Q: The target is a beta-hydroxyacyl-ACP dehydratase from Betaproteobacteria: MVLLDQTWRVPADHPAFAGHFPGHPIVPGVVLLDRAVQMAQRLRGGPLAGWQVTQVKFLSPCGPDDELVFVLREGTRGGLAFSVHCGDREVASGGLLPPAP

The starting design is an 80-residue minibinder: SDPNEVVVNLRADPRSALGRRLARLVVQFLRNEGVPFRAGWVMVRDRGPIYPAFQAIIPRRDFEKKREFVLRLFDYPVNQ

Predicted complex (target, then binder):
Amino acid sequence: MVLLDQTWRVPADHPAFAGHFPGHPIVPGVVLLDRAVQMAQRLRGGPLAGWQVTQVKFLSPCGPDDELVFVLREGTRGGLAFSVHCGDREVASGGLLPPAP
Amino acid sequence: SDPNEVVVNLRADPRSALGRRLARLVVQFLRNEGVPFRAGWVMVRDRGPIYPAFQAIIPRRDFEKKREFVLRLFDYPVNQ
Repeated sequence: MVLLDQTWRVPADHPAFAGHFPGHPIVPGVVLLDRAVQMAQRLRGGPLAGWQVTQVKFLSPCGPDDELVFVLREGTRGGLAFSVHCGDREVASGGLLPPAP
Repeated sequence: SDPNEVVVNLRADPRSALGRRLARLVVQFLRNEGVPFRAGWVMVRDRGPIYPAFQAIIPRRDFEKKREFVLRLFDYPVNQ
């Protein structure tokens, strides 16, 4: 059951691109996780800093101008599950746990 | 350089909300995966202007246990 989805086109000038790899910058995994955490907070509330990401898998890279779809679903034990897609390609997935009460 | 340690840098500005959020998440993820590390804000010079970064320093043994995860988290190339 999809609870929330959001399309995001990776900005070519995103601040986290360090240019470490000439020609083909890759979105740092933490940037994807930051966006997923913000979506979880929007859906369920709580302080942003209290949300935790678990069981993370980075399945394929993505870069500037990629059109990503972030999908949140019901997870286990009161948490959420997220996945990130670029077309048919799964980019990342994991779990999201809400802040402790 | 210390051959028993691995240094990874995330380009991030400690004066920006985004930079601080990313650093917090990196700390959280390394802790959640049981990766021991030390970290801090540094200025990095590679082949151009200096830029701010959040740097993690990880014992090589522990890095090798979670190599792909750490590399992907910090935007470093992963073999194949």

Where do they meet?

A: Every structure and outcome here is a prediction, and none rests on a binding measurement. The binder's first helix lays Leu22, Leu25, Val26 and Phe29 over a nonpolar patch that includes target Val30, Val31 and Leu33. Binder Arg21 forms a salt bridge with target Asp34, while binder Gln28 and Asn32 hydrogen-bond to the backbone of target Val53. The second helix rests against target Phe58 and bonds, backbone to backbone, with target Gly29 and Val30. Each candidate is compared with the template, meaning the best design so far.

Q: What does histidine in place of Leu22 do?

A: It is predicted to impair binding. In the first helix, leucine touches target Val30, Val31 and Asp34. Histidine gains a hydrogen bond to Asp34 but loses Val31, and binder Leu10 and Leu18 lose some packing too. The new bond probably cannot repay the cost of a polar ring in nonpolar surroundings.

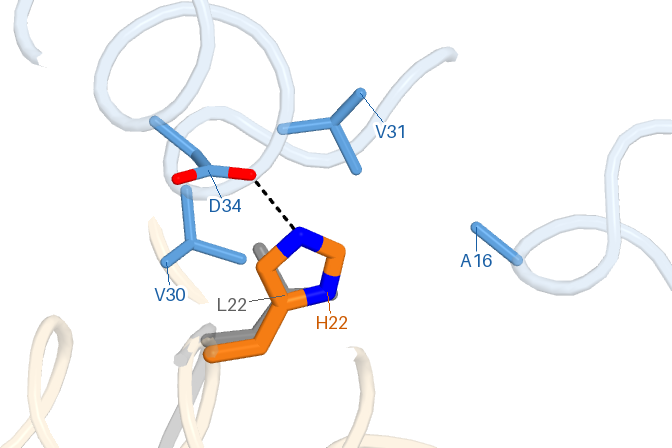
Histidine (orange) in place of binder Leu22 (gray), with target residues including Val30, Val31 and Asp34 in blue. Only one of the repeated predictions is pictured each time, with dashes for its possible hydrogen bonds; the description keeps to bonds found in a majority of the models.

Q: And asparagine in place of Arg72?

A: The mutation is predicted to be neutral. This second-helix residue stops touching target Ser60 but keeps its contact with target Phe58 and its bond to target Gly29. That bond uses the backbone, which may explain why a shorter side chain serves.

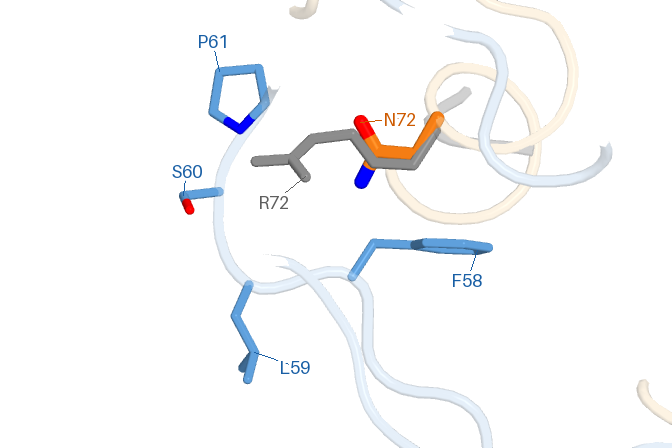
Asparagine in place of binder Arg72, near target Phe58 and Ser60.

Q: What about alanine in place of Arg21?

A: Computed binding goes down sharply. Arginine reaches from the first helix to pair with target Asp34 and lean on target Leu48. With alanine, the model cannot place the binder reliably, so the new contacts are unknown, but losing the salt bridge is a plausible cause.

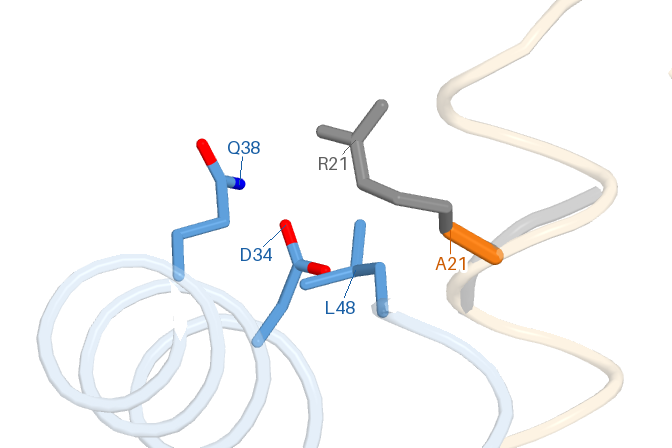
Alanine in place of binder Arg21, with target Asp34, Gln38 and Leu48.

Q: How does aspartate in place of Glu68 fare?

A: Computed binding stays about level. Neither acid makes a lasting target contact from this second-helix position, and the charge is conserved. Elsewhere the packing shifts, with binder Leu25 taking over from Phe29 against target Leu33.

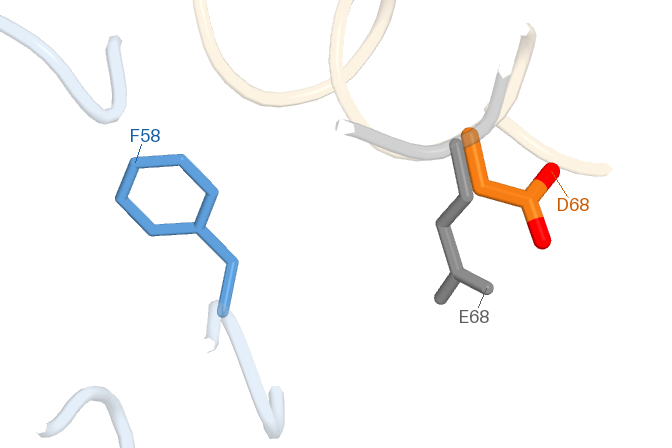
Aspartate in place of binder Glu68, with target Phe58.

Q: And threonine in place of Arg21?

A: This candidate is expected to be a much weaker binder. Threonine only grazes target Asp34, with no salt bridge and no contact with target Leu48. Binder Arg24 and Gln28 also lose hydrogen bonds to the target backbone. Together with alanine, this suggests that the position needs length and positive charge.

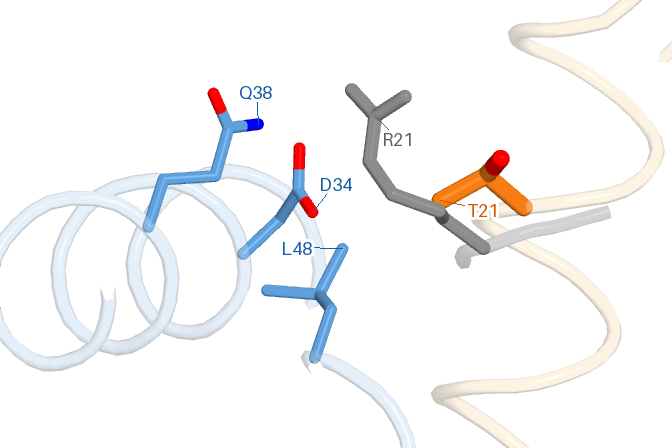
Threonine in place of binder Arg21, with target Asp34, Gln38 and Leu48.

Q: What happens with tyrosine in place of Arg11?

A: The design is less likely to bind, by the model. On the first strand, tyrosine keeps arginine's contact with target Ala18 and adds target Gly19 and His20. However, binder Arg21 parts from target Leu48, and binder Arg24 from target Ala49. The ring may gain local contact at the expense of how the first helix sits.

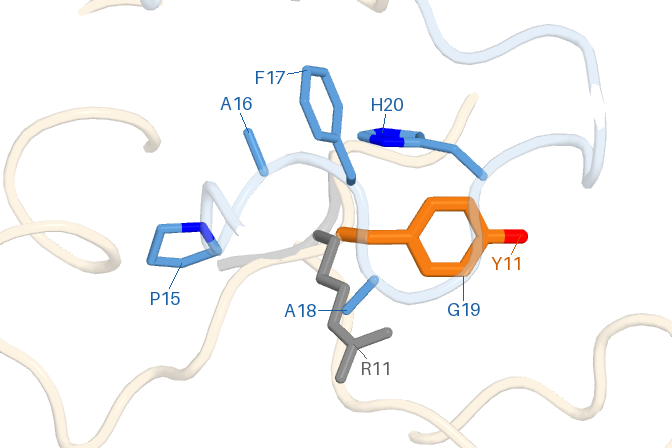
Tyrosine in place of binder Arg11, near target Ala18, Gly19 and His20.

Q: What about glutamate in place of Pro49?

A: It is predicted to improve binding, and this candidate becomes the template. Neither residue has a steady contact with the target, so the contacts do not explain the gain. Proline restricts the backbone and lacks an amide hydrogen, so replacing it might suit the binder's third strand, where it sits.

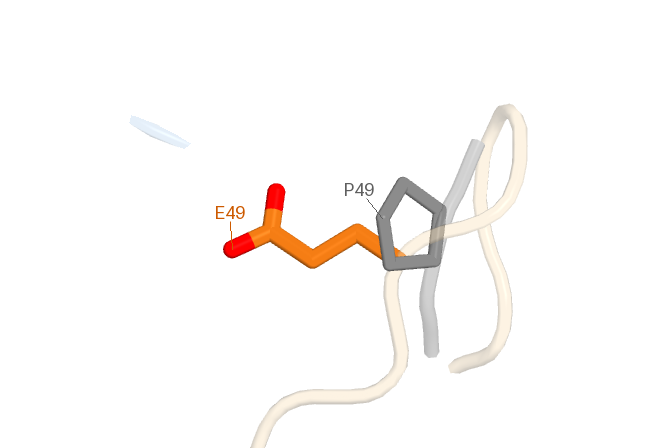
Glutamate in place of binder Pro49, with no target residue close enough to show.

Q: With Glu49 kept, what does tryptophan in place of Arg24 do?

A: Computed binding goes down. Either side chain lies against target Ala49, but with tryptophan, binder Gln28 loses its hold on target Gln52 and the Val53 backbone. The bulky ring may disturb the next turn of the first helix, though the cause is uncertain.

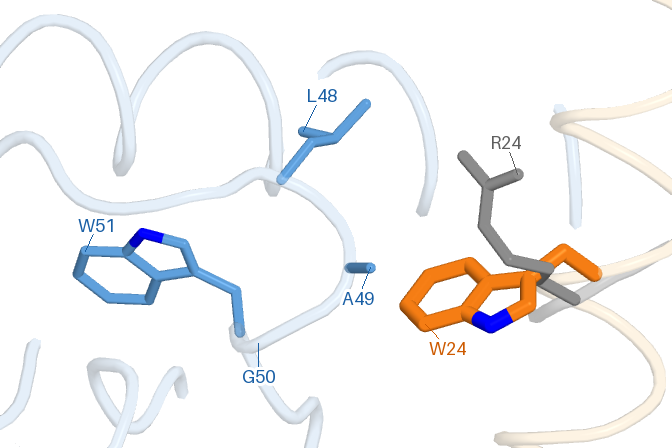
Tryptophan in place of binder Arg24, near target Leu48, Ala49 and Trp51.

Q: And glycine in place of Asp75?

A: This is expected to be a stronger binder, so Gly75 joins Glu49 in the template. Aspartate in this binder loop sits against target Pro28, whereas glycine only brushes target Phe21 and the stretch from Ile26 to Gly29. Binder Tyr51 gains a hydrogen bond to target His20, while binder Arg11 and Gln28 lose some packing. Shedding a charge beside a largely nonpolar surface may help, as may a more flexible backbone.

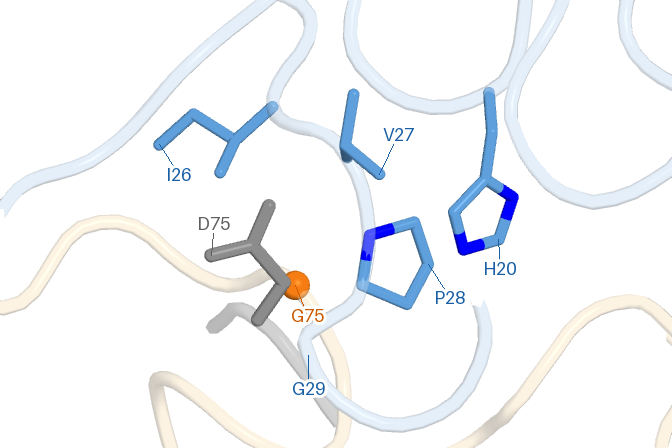
Glycine in place of binder Asp75, with target His20 and Ile26 through Gly29.

Q: How about histidine in place of Leu25?

A: It is predicted to be neutral, and leucine stays. Both residues touch target Val30 and Asp34 from the first helix, and histidine adds a hydrogen bond to Asp34. Meanwhile the bond between binder Tyr51 and target His20 disappears. That loss, or the cost of stripping water from histidine, may cancel the gain.

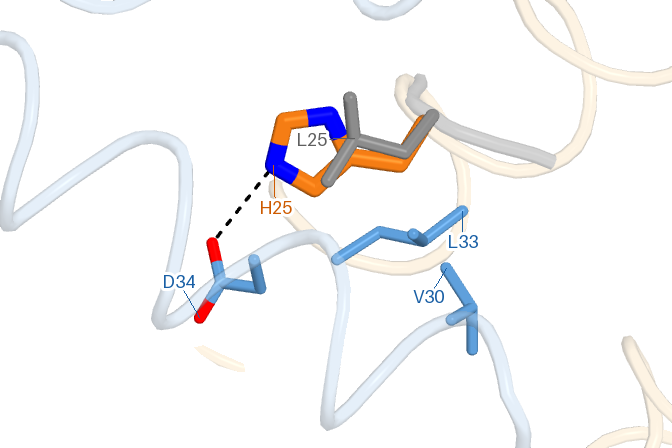
Histidine in place of binder Leu25, near target Val30, Leu33 and Asp34.

Q: What follows from serine in place of Asp46?

A: Computed binding hardly changes. Aspartate on the second strand only skims target His20, and serine has no lasting contact. Binder Pro77 picks up target Phe21 as binder Tyr51 loses its bond to His20. The position appears peripheral.

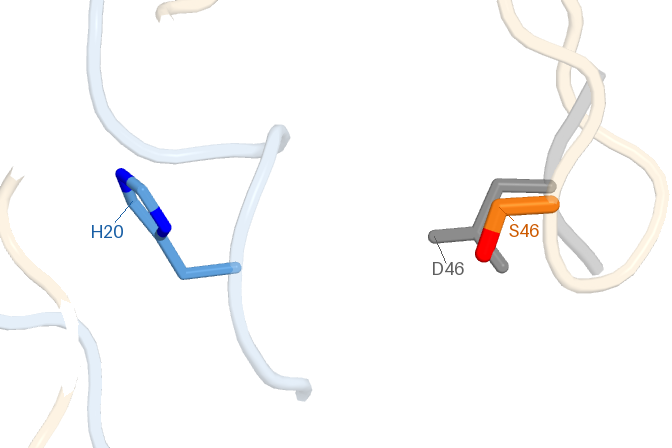
Serine in place of binder Asp46, with target His20.

Q: And glutamine in place of Phe29?

A: The mutation is predicted to be beneficial and is carried into the template. Phenylalanine in the first helix touches target Leu33, Val53 and Val56. Glutamine keeps Leu33 and hydrogen-bonds to the Val53 backbone. Binder Gln28 also gains bonds to target Gln52 and the Trp51 backbone, and binder Leu25 reaches Leu33. An amide probably suits this target strand because it can satisfy exposed backbone groups that a phenyl ring merely covers.

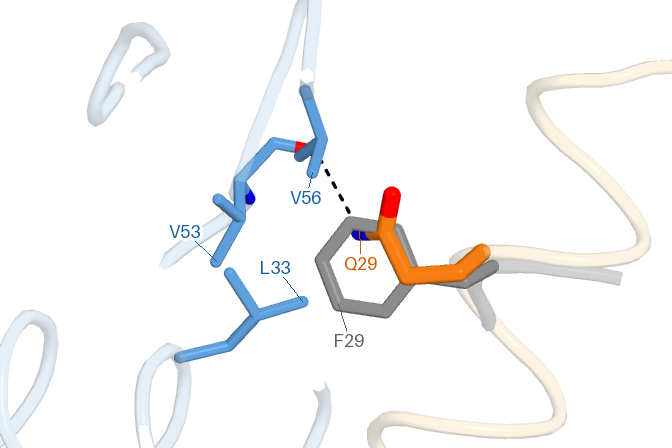
Glutamine in place of binder Phe29, near target Leu33, Val53 and Val56.

Q: What does glutamate in place of Leu18 do?

A: The candidate is about as likely to bind, by the model, and is not adopted. Leucine in the first helix rests on target Pro15. Glutamate gives that up and brings its negative charge near target Asp34. Both changes look unfavorable, so the contacts leave this tolerance unexplained.

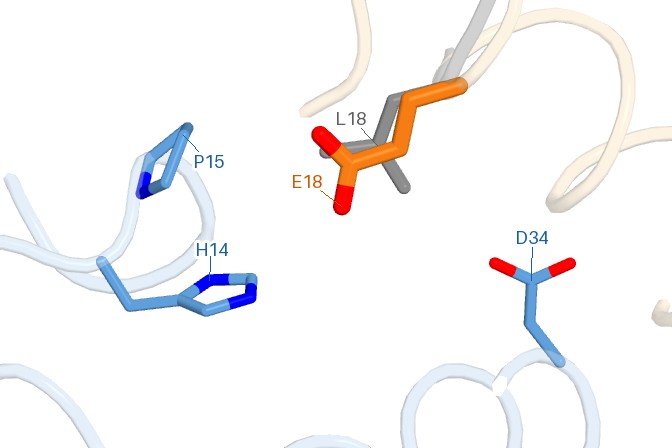
Glutamate in place of binder Leu18, with target His14, Pro15 and Asp34.

Q: What about leucine in place of Val26?

A: Predicted binding is essentially unchanged. Both side chains meet target Val30 from the first helix, and the larger one finds no new partner. Valine seems to supply enough nonpolar surface already.

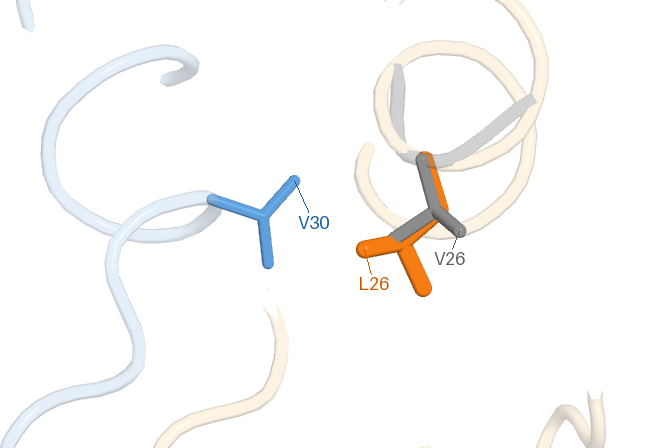
Leucine in place of binder Val26, beside target Val30.

Q: And threonine in place of Gln28?

A: It is predicted to be neutral. Glutamine hydrogen-bonds to target Gln52 and the backbone of target Trp51 and Val53, while threonine makes no stable contact. These bonds may be worth little more than the bonds to water they replace. Their appearance is therefore a doubtful explanation for the benefit of neighboring Gln29.

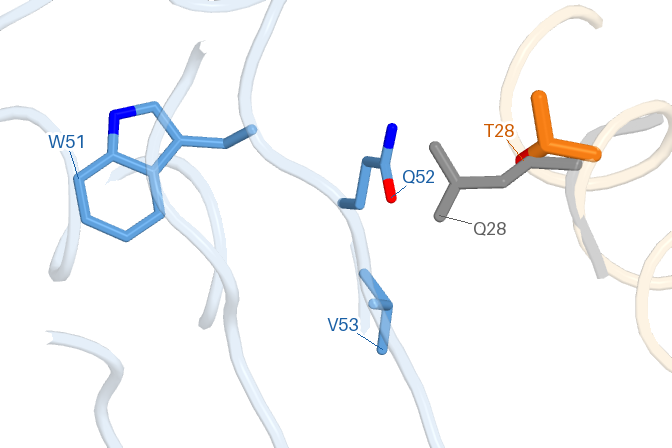
Threonine in place of binder Gln28, with target Trp51, Gln52 and Val53.

Q: How does tyrosine in place of Phe69 fare?

A: Computed binding holds about steady. From the second helix, either ring lies against target Val56 and Phe58. The added hydroxyl forms no hydrogen bond with the target, so the shared ring presumably does the work.

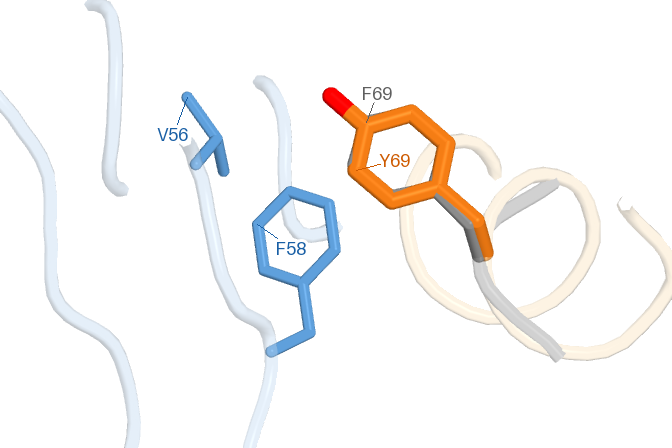
Tyrosine in place of binder Phe69, near target Val56 and Phe58.

Q: What about arginine in place of Gln55?

A: This candidate is expected to bind about as well as the template. Neither residue engages the target consistently from the third strand, so the added charge apparently finds no partner there.

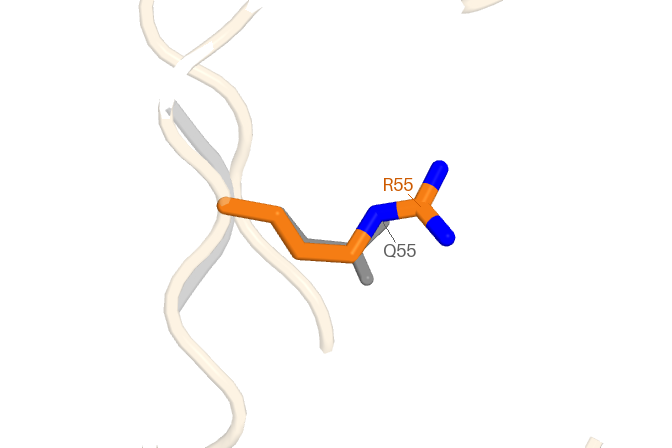
Arginine in place of binder Gln55, with no target residue close enough to show.

Q: And tyrosine in place of Gln29?

A: It is predicted to be strongly deleterious. Tyrosine touches target Leu33 and Val53 but lacks glutamine's hydrogen bond to the Val53 backbone. Binder Gln28 also loses its bonds to target Trp51 and Gln52, and binder Arg11 leaves target Ala16. Both aromatic residues tried here trail glutamine, suggesting that a slim, flexible amide fits this spot better than a rigid ring.

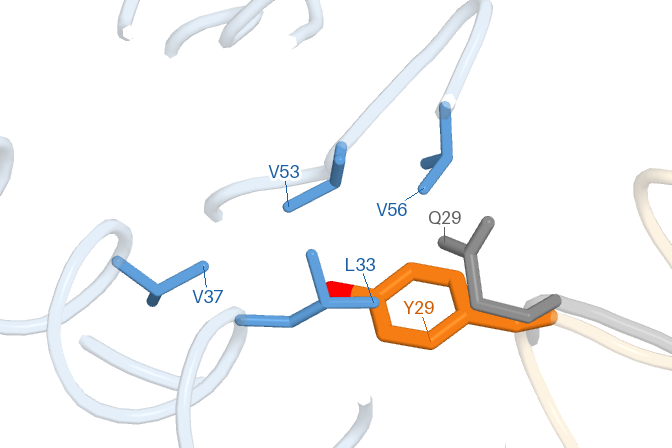
Tyrosine in place of binder Gln29, with target Leu33, Val37, Val53 and Val56.

Q: Which design comes out best overall?

A: It has glutamine in place of Phe29, glutamate in place of Pro49 and glycine in place of Asp75. It is expected to be a far stronger binder than the start, and its interface is modelled with confidence. Its sequence is: SDPNEVVVNLRADPRSALGRRLARLVVQQLRNEGVPFRAGWVMVRDRGEIYPAFQAIIPRRDFEKKREFVLRLFGYPVNQ

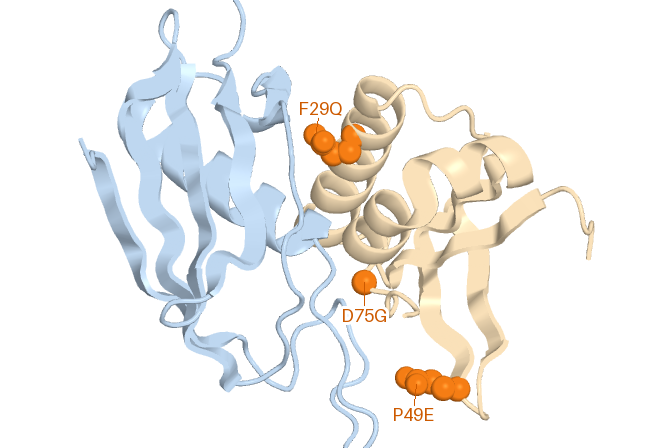
The whole final complex, with the target in pale blue, the binder in pale orange and the side chains that differ from the start as orange spheres.

Q: What does this target want from a binder?

A: The predictions favor a long, positive side chain at binder position 21, where arginine pairs with target Asp34, and an amide at 29, where glutamine bonds to the backbone of target Val53. Between them, they favor aliphatic residues at 22, 25 and 26 over target Val30, although 25 tolerates histidine. The second helix keeps an aromatic ring at 69 against target Val56 and Phe58, with backbone bonds from 72 and 73 to target Gly29 and Val30. Glycine is preferred to aspartate at binder 75, and glutamate to proline at 49, while 18, 28, 46, 55, 68 and 72 accept the substitutions tried.

In the binder, the predictions argue against short, uncharged residues at 21, histidine at 22, and the aromatic rings tried at 11, 24 and 29. An extra hydrogen bond alone does not ensure better computed binding, especially when it costs nonpolar packing.